# Side-chain preferences at a minibinder interface with BTBD19

The target was human BTB/POZ domain-containing protein 19 (BTBD19). Its binding site ran from an exposed β-strand, across a helical surface bearing acidic and hydrophobic side chains, to an outlying helix and loop.

Target sequence: MEPLGLVVHGKAEPFSAALRSLVNNPRYSDVCFVVGQERQEVFAHRCLLACRCNFFQRLLGTEPGPGVPSPVVLSTVPTEAFLAVLEFLYTNSVKLYRHSVLEVLTAAVEYGLEELRELCLQFVVKVLDVDLVCEALQVAVTFGLGQLQERCVAFIEAHSQEALRTRGFLELSAAALLPLLRSDKLCVDEAELVRAARSWARVGAAVLERPVAEVAAPVVKELRLALLAPAELSALEEQNRQEPLIPVEQIVEAWKCHALRRGDEARGAPCRRRRGTLPREHHRFLDLSFK

Starting sequence of the 81-residue minibinder: SKIVFIRIWAWRHTPEMIIRYAWEEAREYAEEGYEVWIFIYGGTEEELRRIFEALKELLEKAGLKVRIEIKDGTIWIEARE

This is the structural model for those sequences.
């Protein structure tokens, strides 16, 4: 009869603490990262990085240079986020904070660290608030994180007026803004949504050095202009002359919807009210889709 | 050898600015002996194609050894002397 072997385990805490002591420690280090805009030096150990992370295995993966650690420049990742990644790679655990978790998540996606990515996603959902949600949405759209995107959109639908006033909203890409504008569940009157879109387009215009109308072009068809009261549509028309945002044809189609309310049906123009808003008097005569 | 990893958010810049930044960074670091890795995320398909074609031409004309791909809305560039 062959003897049976048994797996036995030492204490996890001293093992983890020993490895944690090597995070950003020049002792035994053989690679130096230069991290972020401040170009802070962070020391690391190739064997730990390569065995724990295929991205670093590929990035570092030939022989180390003679003597001096080879520099690796990571120009845009914040040092705090990079140190969190190292702690996870060395110890299989990391403390996450609301102020840095989106950068840690971004690094986890870039470095192909699937477990860290999932842990960050769970944490983001737990700490999601009005001031974080638009930045989280942008990250989700950029990297195709469908579950996070759905949670962010649902949160914004429930907190629409506050979310639309945040800096994070003004900094969204057009691709991240589109899911919001397509939502029937926003709790925002359409006139207010048009003003938010103009503010968004103004910020984008300043950053990209392009006309407001050009920045807005990918998203403006999602605005439901037929839902505006005639006075609101007239005010929009005057604003559009001074600062073009919306193609004149789209405004004309909204006027046609008003004019034909007891004649022909709307000609494919979306007249569907956002479900989080109160009906207004003019909706009763314009929006036949309510039926 | 030395390595530099550069991230660019495509939707925060014009295509012209991205092409210039990536070209200048790649050339400067490669002249200092770095292997250059550039990742460009989040542009429209049309913008990314424009950036891809321009950078491939510029980098190859400069005599750099270049690998460049578009995958899943991302441009990946590896360049060295």
């Amino acid at each position: 009869m062959e003897p049976l072997g048994l797996v036995v385990h030492g204490k996890a805490e001293p093992f983890s603490a020993a490895l944690r002591s090597l995070v950003n420690n020049p002792r035994y280090s053989d690679v130096c990262f230069v991290v972020g805009q401040e170009r802070q030096e962070v020391f690391a150990h190739r064997c730990l990085l390569a065995c724990r992370c295929n991205f670093f295995q590929r990035l570092l993966g030939t022989e180390p240079g003679p003597g001096v650690p080879s520099p690796v420049v990571l120009s845009t990742v914040p040092t705090e986020a990079f140190l969190a990644v190292l702690e996870f790679l060395y110890t299989n655990s990391v403390k996450l904070y609301r102020h840095s978790v989106l950068e840690v998540l971004t690094a986890a996606v870039e470095y192909g660290l699937e477990e860290l990515r999932e842990l960050c996603l769970q944490f983001v959902v737990k700490v999601l608030d009005v001031d974080l949600v638009c930045e989280a949405l942008q990250v989700a759209v950029t990297f195709g994180l469908g579950q996070l995107q759905e949670r962010c959109v649902a949160f914004i639908e429930a907190h629409s007026q506050e979310a639309l006033r945040t800096r994070g909203f003004l900094e969204l890409s057009a691709a991240a803004l589109l899911p919001l504008l397509r939502s029937d569940k926003l709790c925002v009157d359409e006139a207010e949504l048009v003003r938010a879109a103009r503010s968004w387009a103004r910020v984008g215009a300043a950053v990209l050095e392009r006309p407001v109308a050009e920045v807005a072009a990918p998203v403006v068809k999602e605005l439901r202009l037929a839902l505006l009261a005639p006075a609101e549509l007239s005010a929009l028309e005057e604003q559009n002359r001074q600062e073009p945002l919306i193609p004149v044809e789209q405004i004309v189609e909204a006027w046609k919807c008003h004019a034909l309310r007891r004649g022909d049906e709307a000609r494919g123009a979306p007249c569907r009210r956002r479900r989080g808003t109160l009906p207004r008097e003019h909706h009763r005569f314009l929006d036949l889709s309510f039926k | 050898s030395k390595i530099v990893f550069i991230r660019i958010w495509a939707w925060r810049h014009t295509p012209e600015m991205i092409i210039r930044y990536a070209w200048e960074e790649a050339r400067e670091y490669a002249e200092e002996g770095y292997e250059v890795w550039i990742f460009i995320y989040g542009g429209t398909e049309e913008e990314l194609r424009r950036i891809f074609e321009a950078l491939k031409e510029l980098l190859e004309k400069a005599g750099l050894k270049v690998r460049i791909e578009i995958k899943d809305g991302t441009i990946w560039i590896e360049a060295r002397e």

All structures and binding outcomes were computed, and none was tested by experiment. At each step, a script applied one or more changes to the template, the best design up to that point.

In the starting model, binder I3 and F5 paired their backbone with the target strand around V73. Further along this first binder strand, R7 formed salt bridges with target E103 and E110, and W9 lay against target T106, T142 and F143. The following loop reached target Q138, S173 and L208, while the binder's second strand contributed the aromatic residues W37 and Y41.

## The aromatic contacts

Step 1 combined W11L and W37L, which seemed to hurt predicted binding severely. Binder W11, in the loop, had rested against target Q138 and S173, and leucine kept only Q138. Binder W37 had covered target R58 and L59, and leucine kept only L59. Binder I3 also lost its backbone hydrogen bond to target P71. Leucine probably offered too little surface to replace the broad indole rings, although the cost could not be divided between the positions. The template was retained.

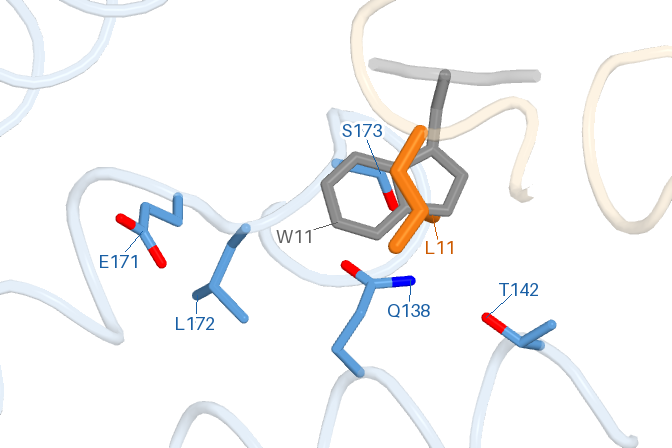
Binder W11L is shown with the old side chain in gray, the new one in orange, and target residues including Q138, T142 and S173 in blue. Only one of the repeated predictions is pictured each time, with dashes for its possible hydrogen bonds; the discussion ignores those that don't recur across predictions.

Step 2 introduced Y41L and E78Y, and my guess from the prediction was that they greatly weakened binding. Binder Y41 had contacted target F143 and E110 and hydrogen-bonded to the latter. Leucine, shorter and without a hydroxyl, reached only F143. On the binder's fourth strand, E78 had grazed target R58, whereas tyrosine found no lasting partner. Binder W9 and W37 also lost target T142 and R58, respectively. The missing bond to E110 was a plausible cause, but was not tested alone. Neither change was kept.

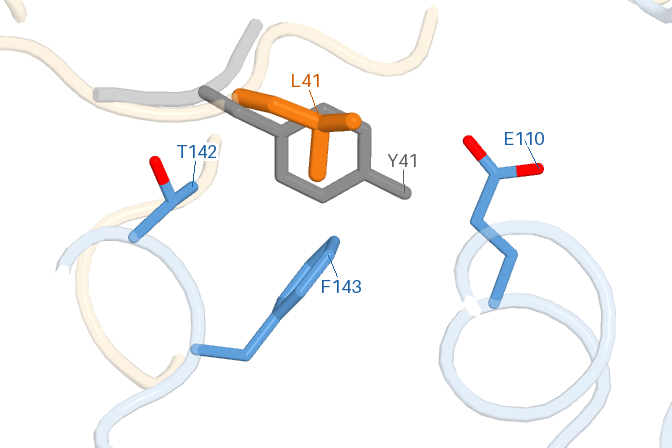
Binder Y41L is shown beside target E110, T142 and F143.

## The first loop and the periphery

Step 3 made H13W, T14S and M17R, with a slightly positive effect on predicted binding. In the binder loop, W13 brushed target V207 as well as L208, while the smaller S14 exchanged threonine's packing against L208 for light contact with L208 and E209. Position 17, in the first helix, engaged the target with neither side chain. Elsewhere, binder F5 gained contact with target E110, binder W37 with target F55, and binder E47 formed a salt bridge with target R210. The benefit may therefore have come from a small shift of the whole interface. This design became the template.

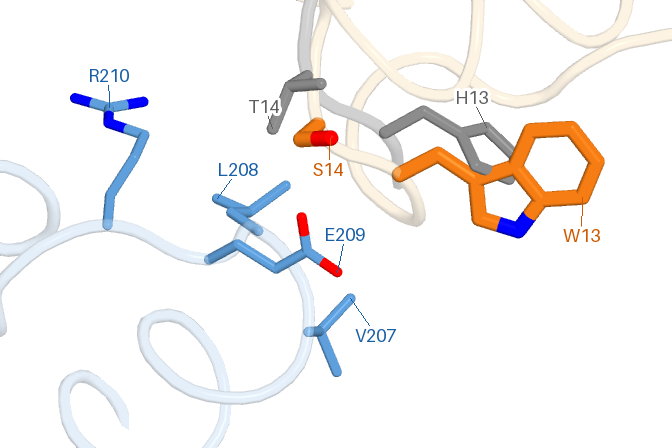
Binder T14S and H13W are shown with target V207, L208, E209 and R210.

In step 4, W13H, Y21W and T74W seemed to hurt predicted binding slightly. Binder W74, on the fourth strand, newly reached target V109 and F143, and nearby W76 met target R58. Histidine at binder position 13 gave up the light contact with target V207, and position 21 stayed clear of the interface. The contacts did not readily explain the decline, since packing had been added. The changes were discarded.

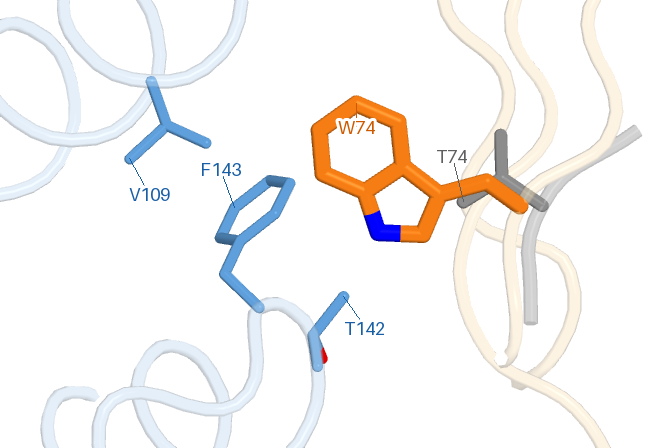
Binder T74W is shown near target V109, T142 and F143.

Step 5 brought together R12F, W13H and E25D, which I took to weaken modelled binding greatly. Binder R12 and W13 had both skimmed target V207 and L208, while E25, in the first helix, had no regular partner. The variant could not be placed reliably on the target, leaving no new contacts from which to infer a cause. The template stood.

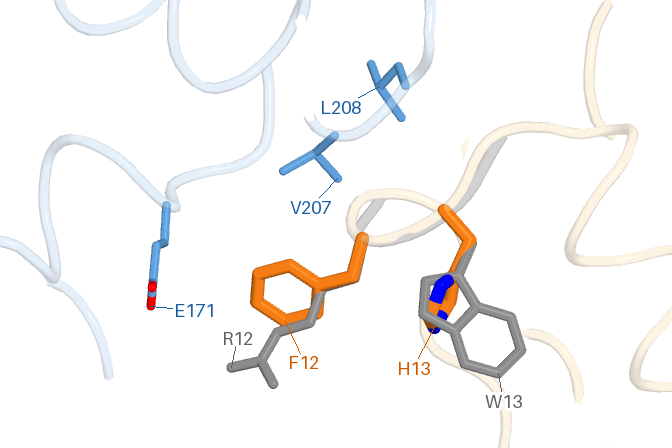
Binder R12F and W13H are shown with target E171, V207 and L208.

## The second strand and its surroundings

In step 6, the effect of W13H, Y41R and T44S on predicted binding was negative. Binder R41 replaced tyrosine's hydrogen bond to target E110 with a salt bridge and still touched target F143. Contacts at binder positions 13 and 44 were unaltered, and binder R17 gained a salt bridge with target E209. However, binder R7 lost its bridge to target E103, and binder F5 and W37 lost their packing against target E110 and F55, respectively. Together with step 2, this suggested that position 41 suited a ring bearing a hydroxyl, though neither step isolated it. The variant was set aside.

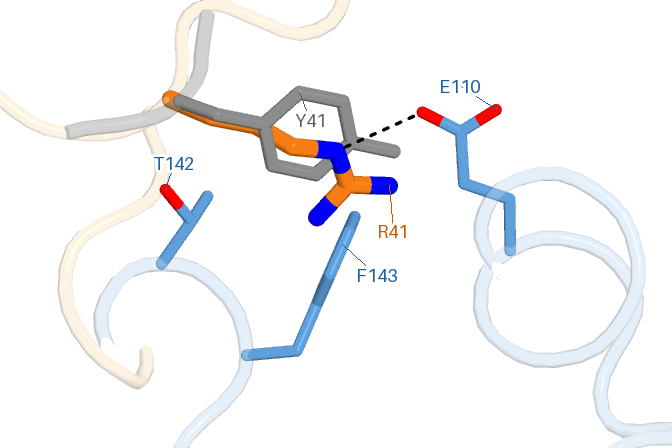
Binder Y41R is shown alongside target E110, T142 and F143.

Step 7 paired W13H with F39W, and these changes seemed to help predicted binding. Binder F39, on the second strand, had made no persistent contact, but the larger tryptophan reached target F55 and E110. Binder H13 brushed target V207 and L208 much as W13 had. The gain came although target R210 lost its bridge to binder E47 and now lay near the like-charged binder R50. The new packing offered a possible explanation, but F39W was not tested alone. Both changes entered the template.

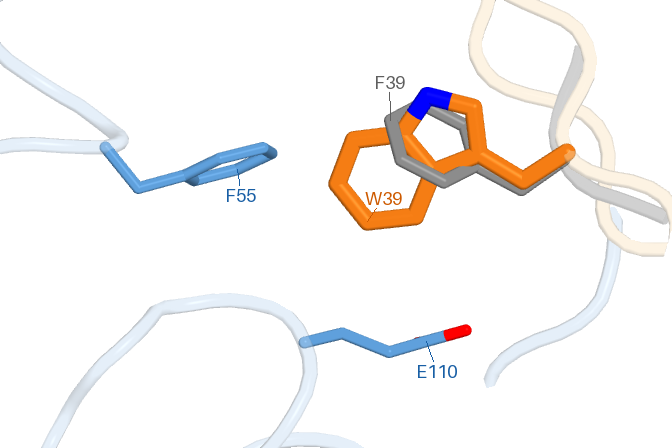
Binder F39W is shown with target F55 and E110.

Step 8 applied R12L, W23L and W39F, and my reading of the prediction was that they weakened binding. Restoring phenylalanine at binder position 39 removed the contacts with target F55 and E110. Binder L12 grazed target V207 and L208 where arginine had grazed only V207, and position 23 remained outside the interface. The result mirrored step 7 and was consistent with phenylalanine being less suitable than tryptophan, although the other changes may have contributed. None was carried forward.

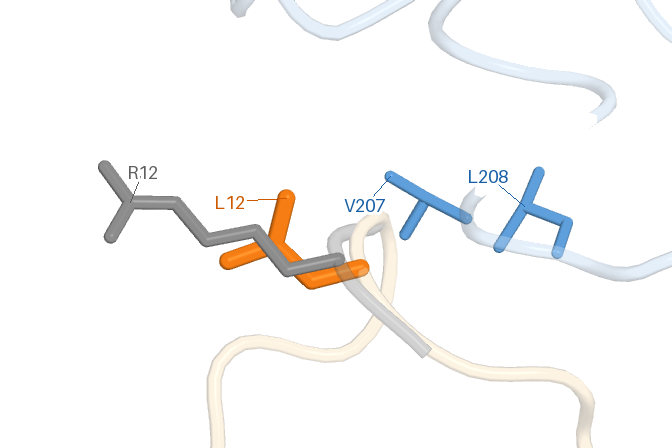
Binder R12L is shown near target V207 and L208.

## The paired strands and the flanking helices

Step 9 comprised K2E, R12K, V36I and W39R, whose effect on predicted binding was positive. Near the binder's amino terminus, K2 had lain against target P71, whereas E2 touched target S70 and formed a salt bridge with target R46. Binder R39 traded tryptophan's packing for a hydrogen bond to the backbone of target E110. Binder K12 still skimmed target V207, and position 36 stayed out of contact.

Along the target strand, binder Y29 gained packing against V73 and binder Y34 hydrogen-bonded to the P71 backbone, while binder F5 also reached target F55. Closer seating in this region may have produced the gain, which could not be assigned to any single change. All four were kept.

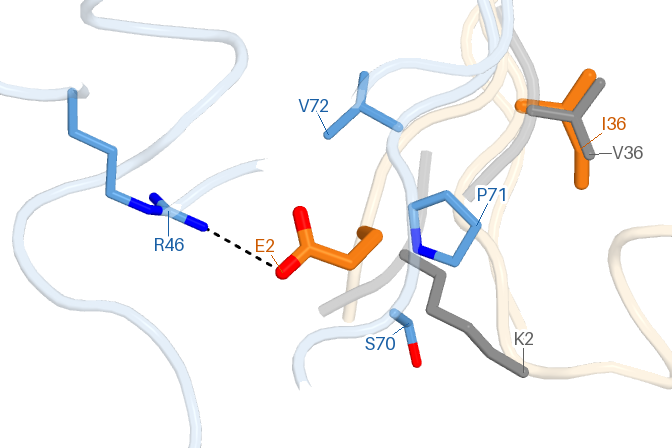
Binder K2E and V36I are shown with target R46, S70, P71 and V72.

In step 10, Y21W, E25M and W76Y seemed to do little to predicted binding. These positions, in the binder's first helix and fourth strand, had no stable target partner before or after. Binder E16 gained a salt bridge with target R210, while binder Y29 lost its contact with target V73 and a hydrogen bond to target R39. These shifts may have offset one another, and the template was unchanged.

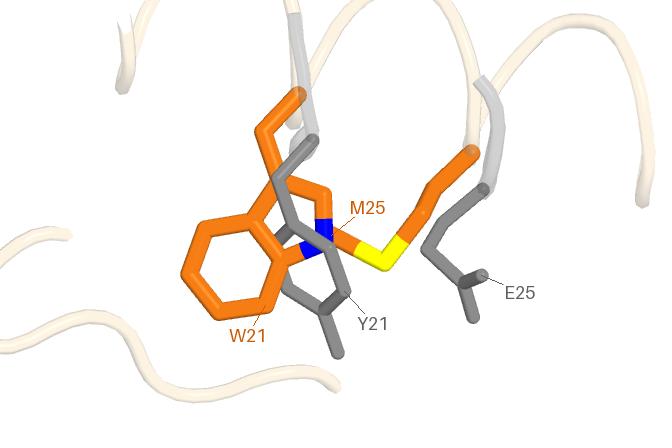
Binder Y21W and E25M are shown with no target residue near enough to draw.

Step 11 made R7Y and R39Y in the binder, and my guess from the model was that they weakened binding drastically. Binder R7 had bridged target E103 and E110, and binder R39 had bonded to the E110 backbone. With tyrosines in their place, no trustworthy arrangement of the complex emerged. Removing the positive charges facing this acidic patch was a plausible cause, although their separate roles were unresolved. The variant was rejected.

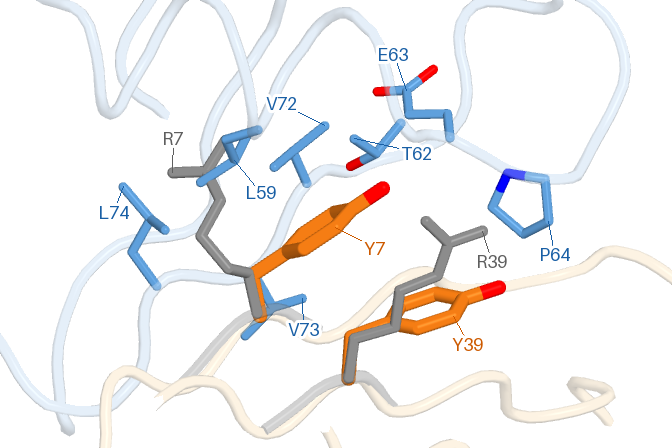
Binder R7Y and R39Y are shown with the old binder laid onto the new pose, near target residues including L59, T62, E63 and V73.

In step 12, the effect of E45P on predicted binding was essentially neutral. Neither side chain engaged the target, although binder E16 gained a salt bridge with target R210. Position 45 lay at the start of the binder's second helix, where proline is generally tolerated because its missing amide hydrogen is not needed for helical bonding. The change was not adopted.

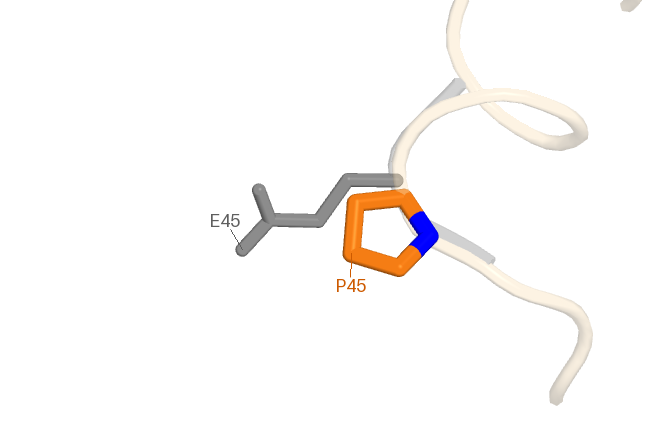
Binder E45P is shown with no target residue within drawing distance.

Step 13 introduced E2T, which seemed to help predicted binding slightly. Binder T2 gave up the salt bridge with target R46, kept contact with target S70 and added V72. Binder Y34 also came to touch target S70. Threonine's compact, branched side chain may have fitted the start of the strand pairing well enough to outweigh the loss of a charge pair. This design became the template.

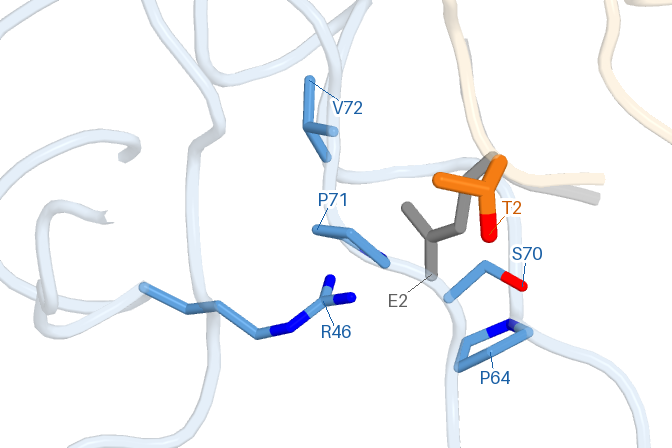
Binder E2T is shown among target residues including R46, S70, P71 and V72.

## The charged surfaces

Step 14 made R39D in the binder, which I took to leave modelled binding about unchanged. Aspartate lost the hydrogen bond to the target E110 backbone and put a negative charge near that glutamate, and binder Y34 lost contact with target S70. The contacts did not explain this tolerance. It implied that arginine was dispensable at binder position 39, and pointed to R7Y, or a poor fit of tyrosine at 39, as the difficulty in step 11. The template kept its arginine.

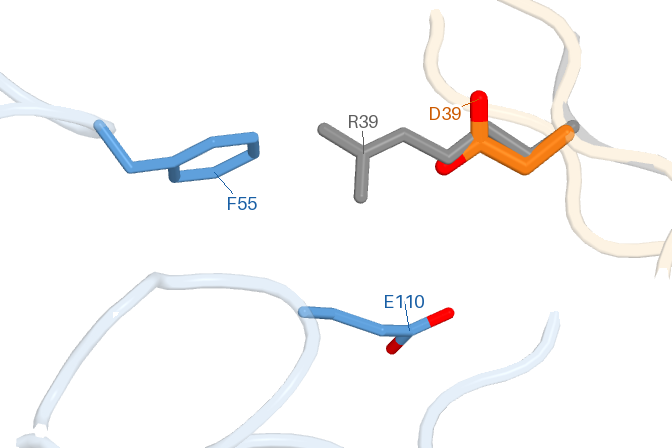
Binder R39D is shown beside target F55 and E110.

In step 15, the effect of E47W on predicted binding was roughly neutral. Binder E47, in the second helix, had formed a salt bridge with target R210, whereas tryptophan lay against R210 and L208. Binder S14 gained a hydrogen bond to target E209, but binder W9 and Y34 lost contact with target T142 and S70, respectively. The gains and losses apparently balanced, and the change was not kept.

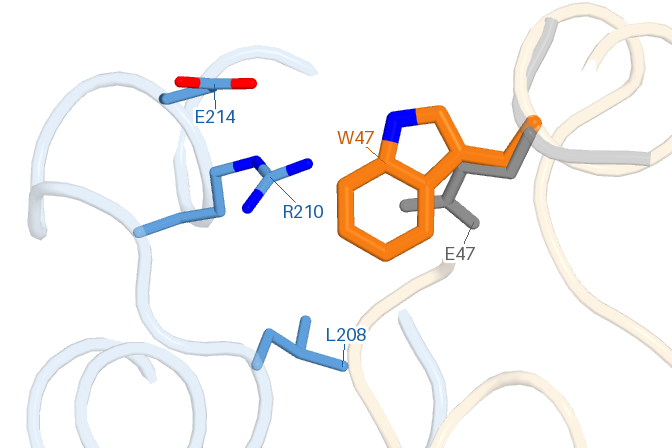
Binder E47W is shown with target L208, R210 and E214.

## The interface as a whole

The best design was the template established in step 13, which was predicted to bind far better than the start and had a confidently modelled interface. It differed from the start by K2T, R12K, T14S, M17R, V36I and F39R.

Final sequence: STIVFIRIWAWKHSPERIIRYAWEEAREYAEEGYEIWIRIYGGTEEELRRIFEALKELLEKAGLKVRIEIKDGTIWIEARE

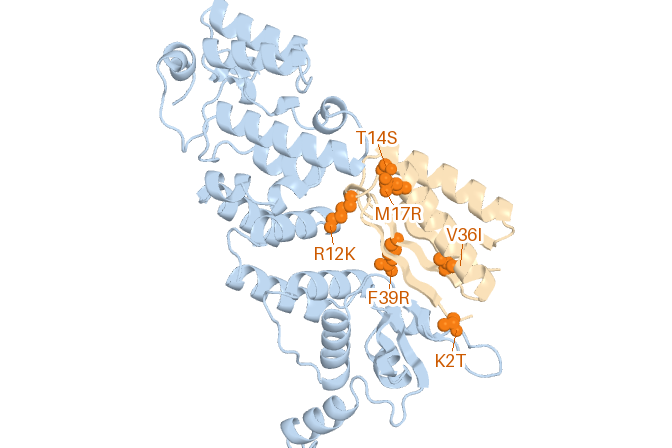
The final complex is shown with the target in pale blue, the binder in pale orange and the side chains that differ from the start as orange spheres.

The predictions favored a binder that paired its first strand with the target backbone at V73 and S75, with hydrophobic I3, V4 and F5 covering target L59, V73, F55 and L74. They also favored a positive side chain at binder position 7, facing target E103 and E110. Large aromatic binder residues surrounded this core: W9 against target T106, T142 and F143, W11 against Q138 and S173, W37 against F55, R58 and L59, and Y41 between E110 and F143. Support for these residues came from persistent contacts or grouped changes, whereas the slight preference for threonine over glutamate at binder position 2 was isolated.

Binder position 39 accepted either charge, and positions 45 and 47 tolerated proline and tryptophan without benefit. The predictions disfavored designs that reduced W11 and W37 to leucine, replaced Y41, or exchanged both R7 and binder R39 for tyrosine, and they gave no consistent reward for extra aromatic bulk at the periphery.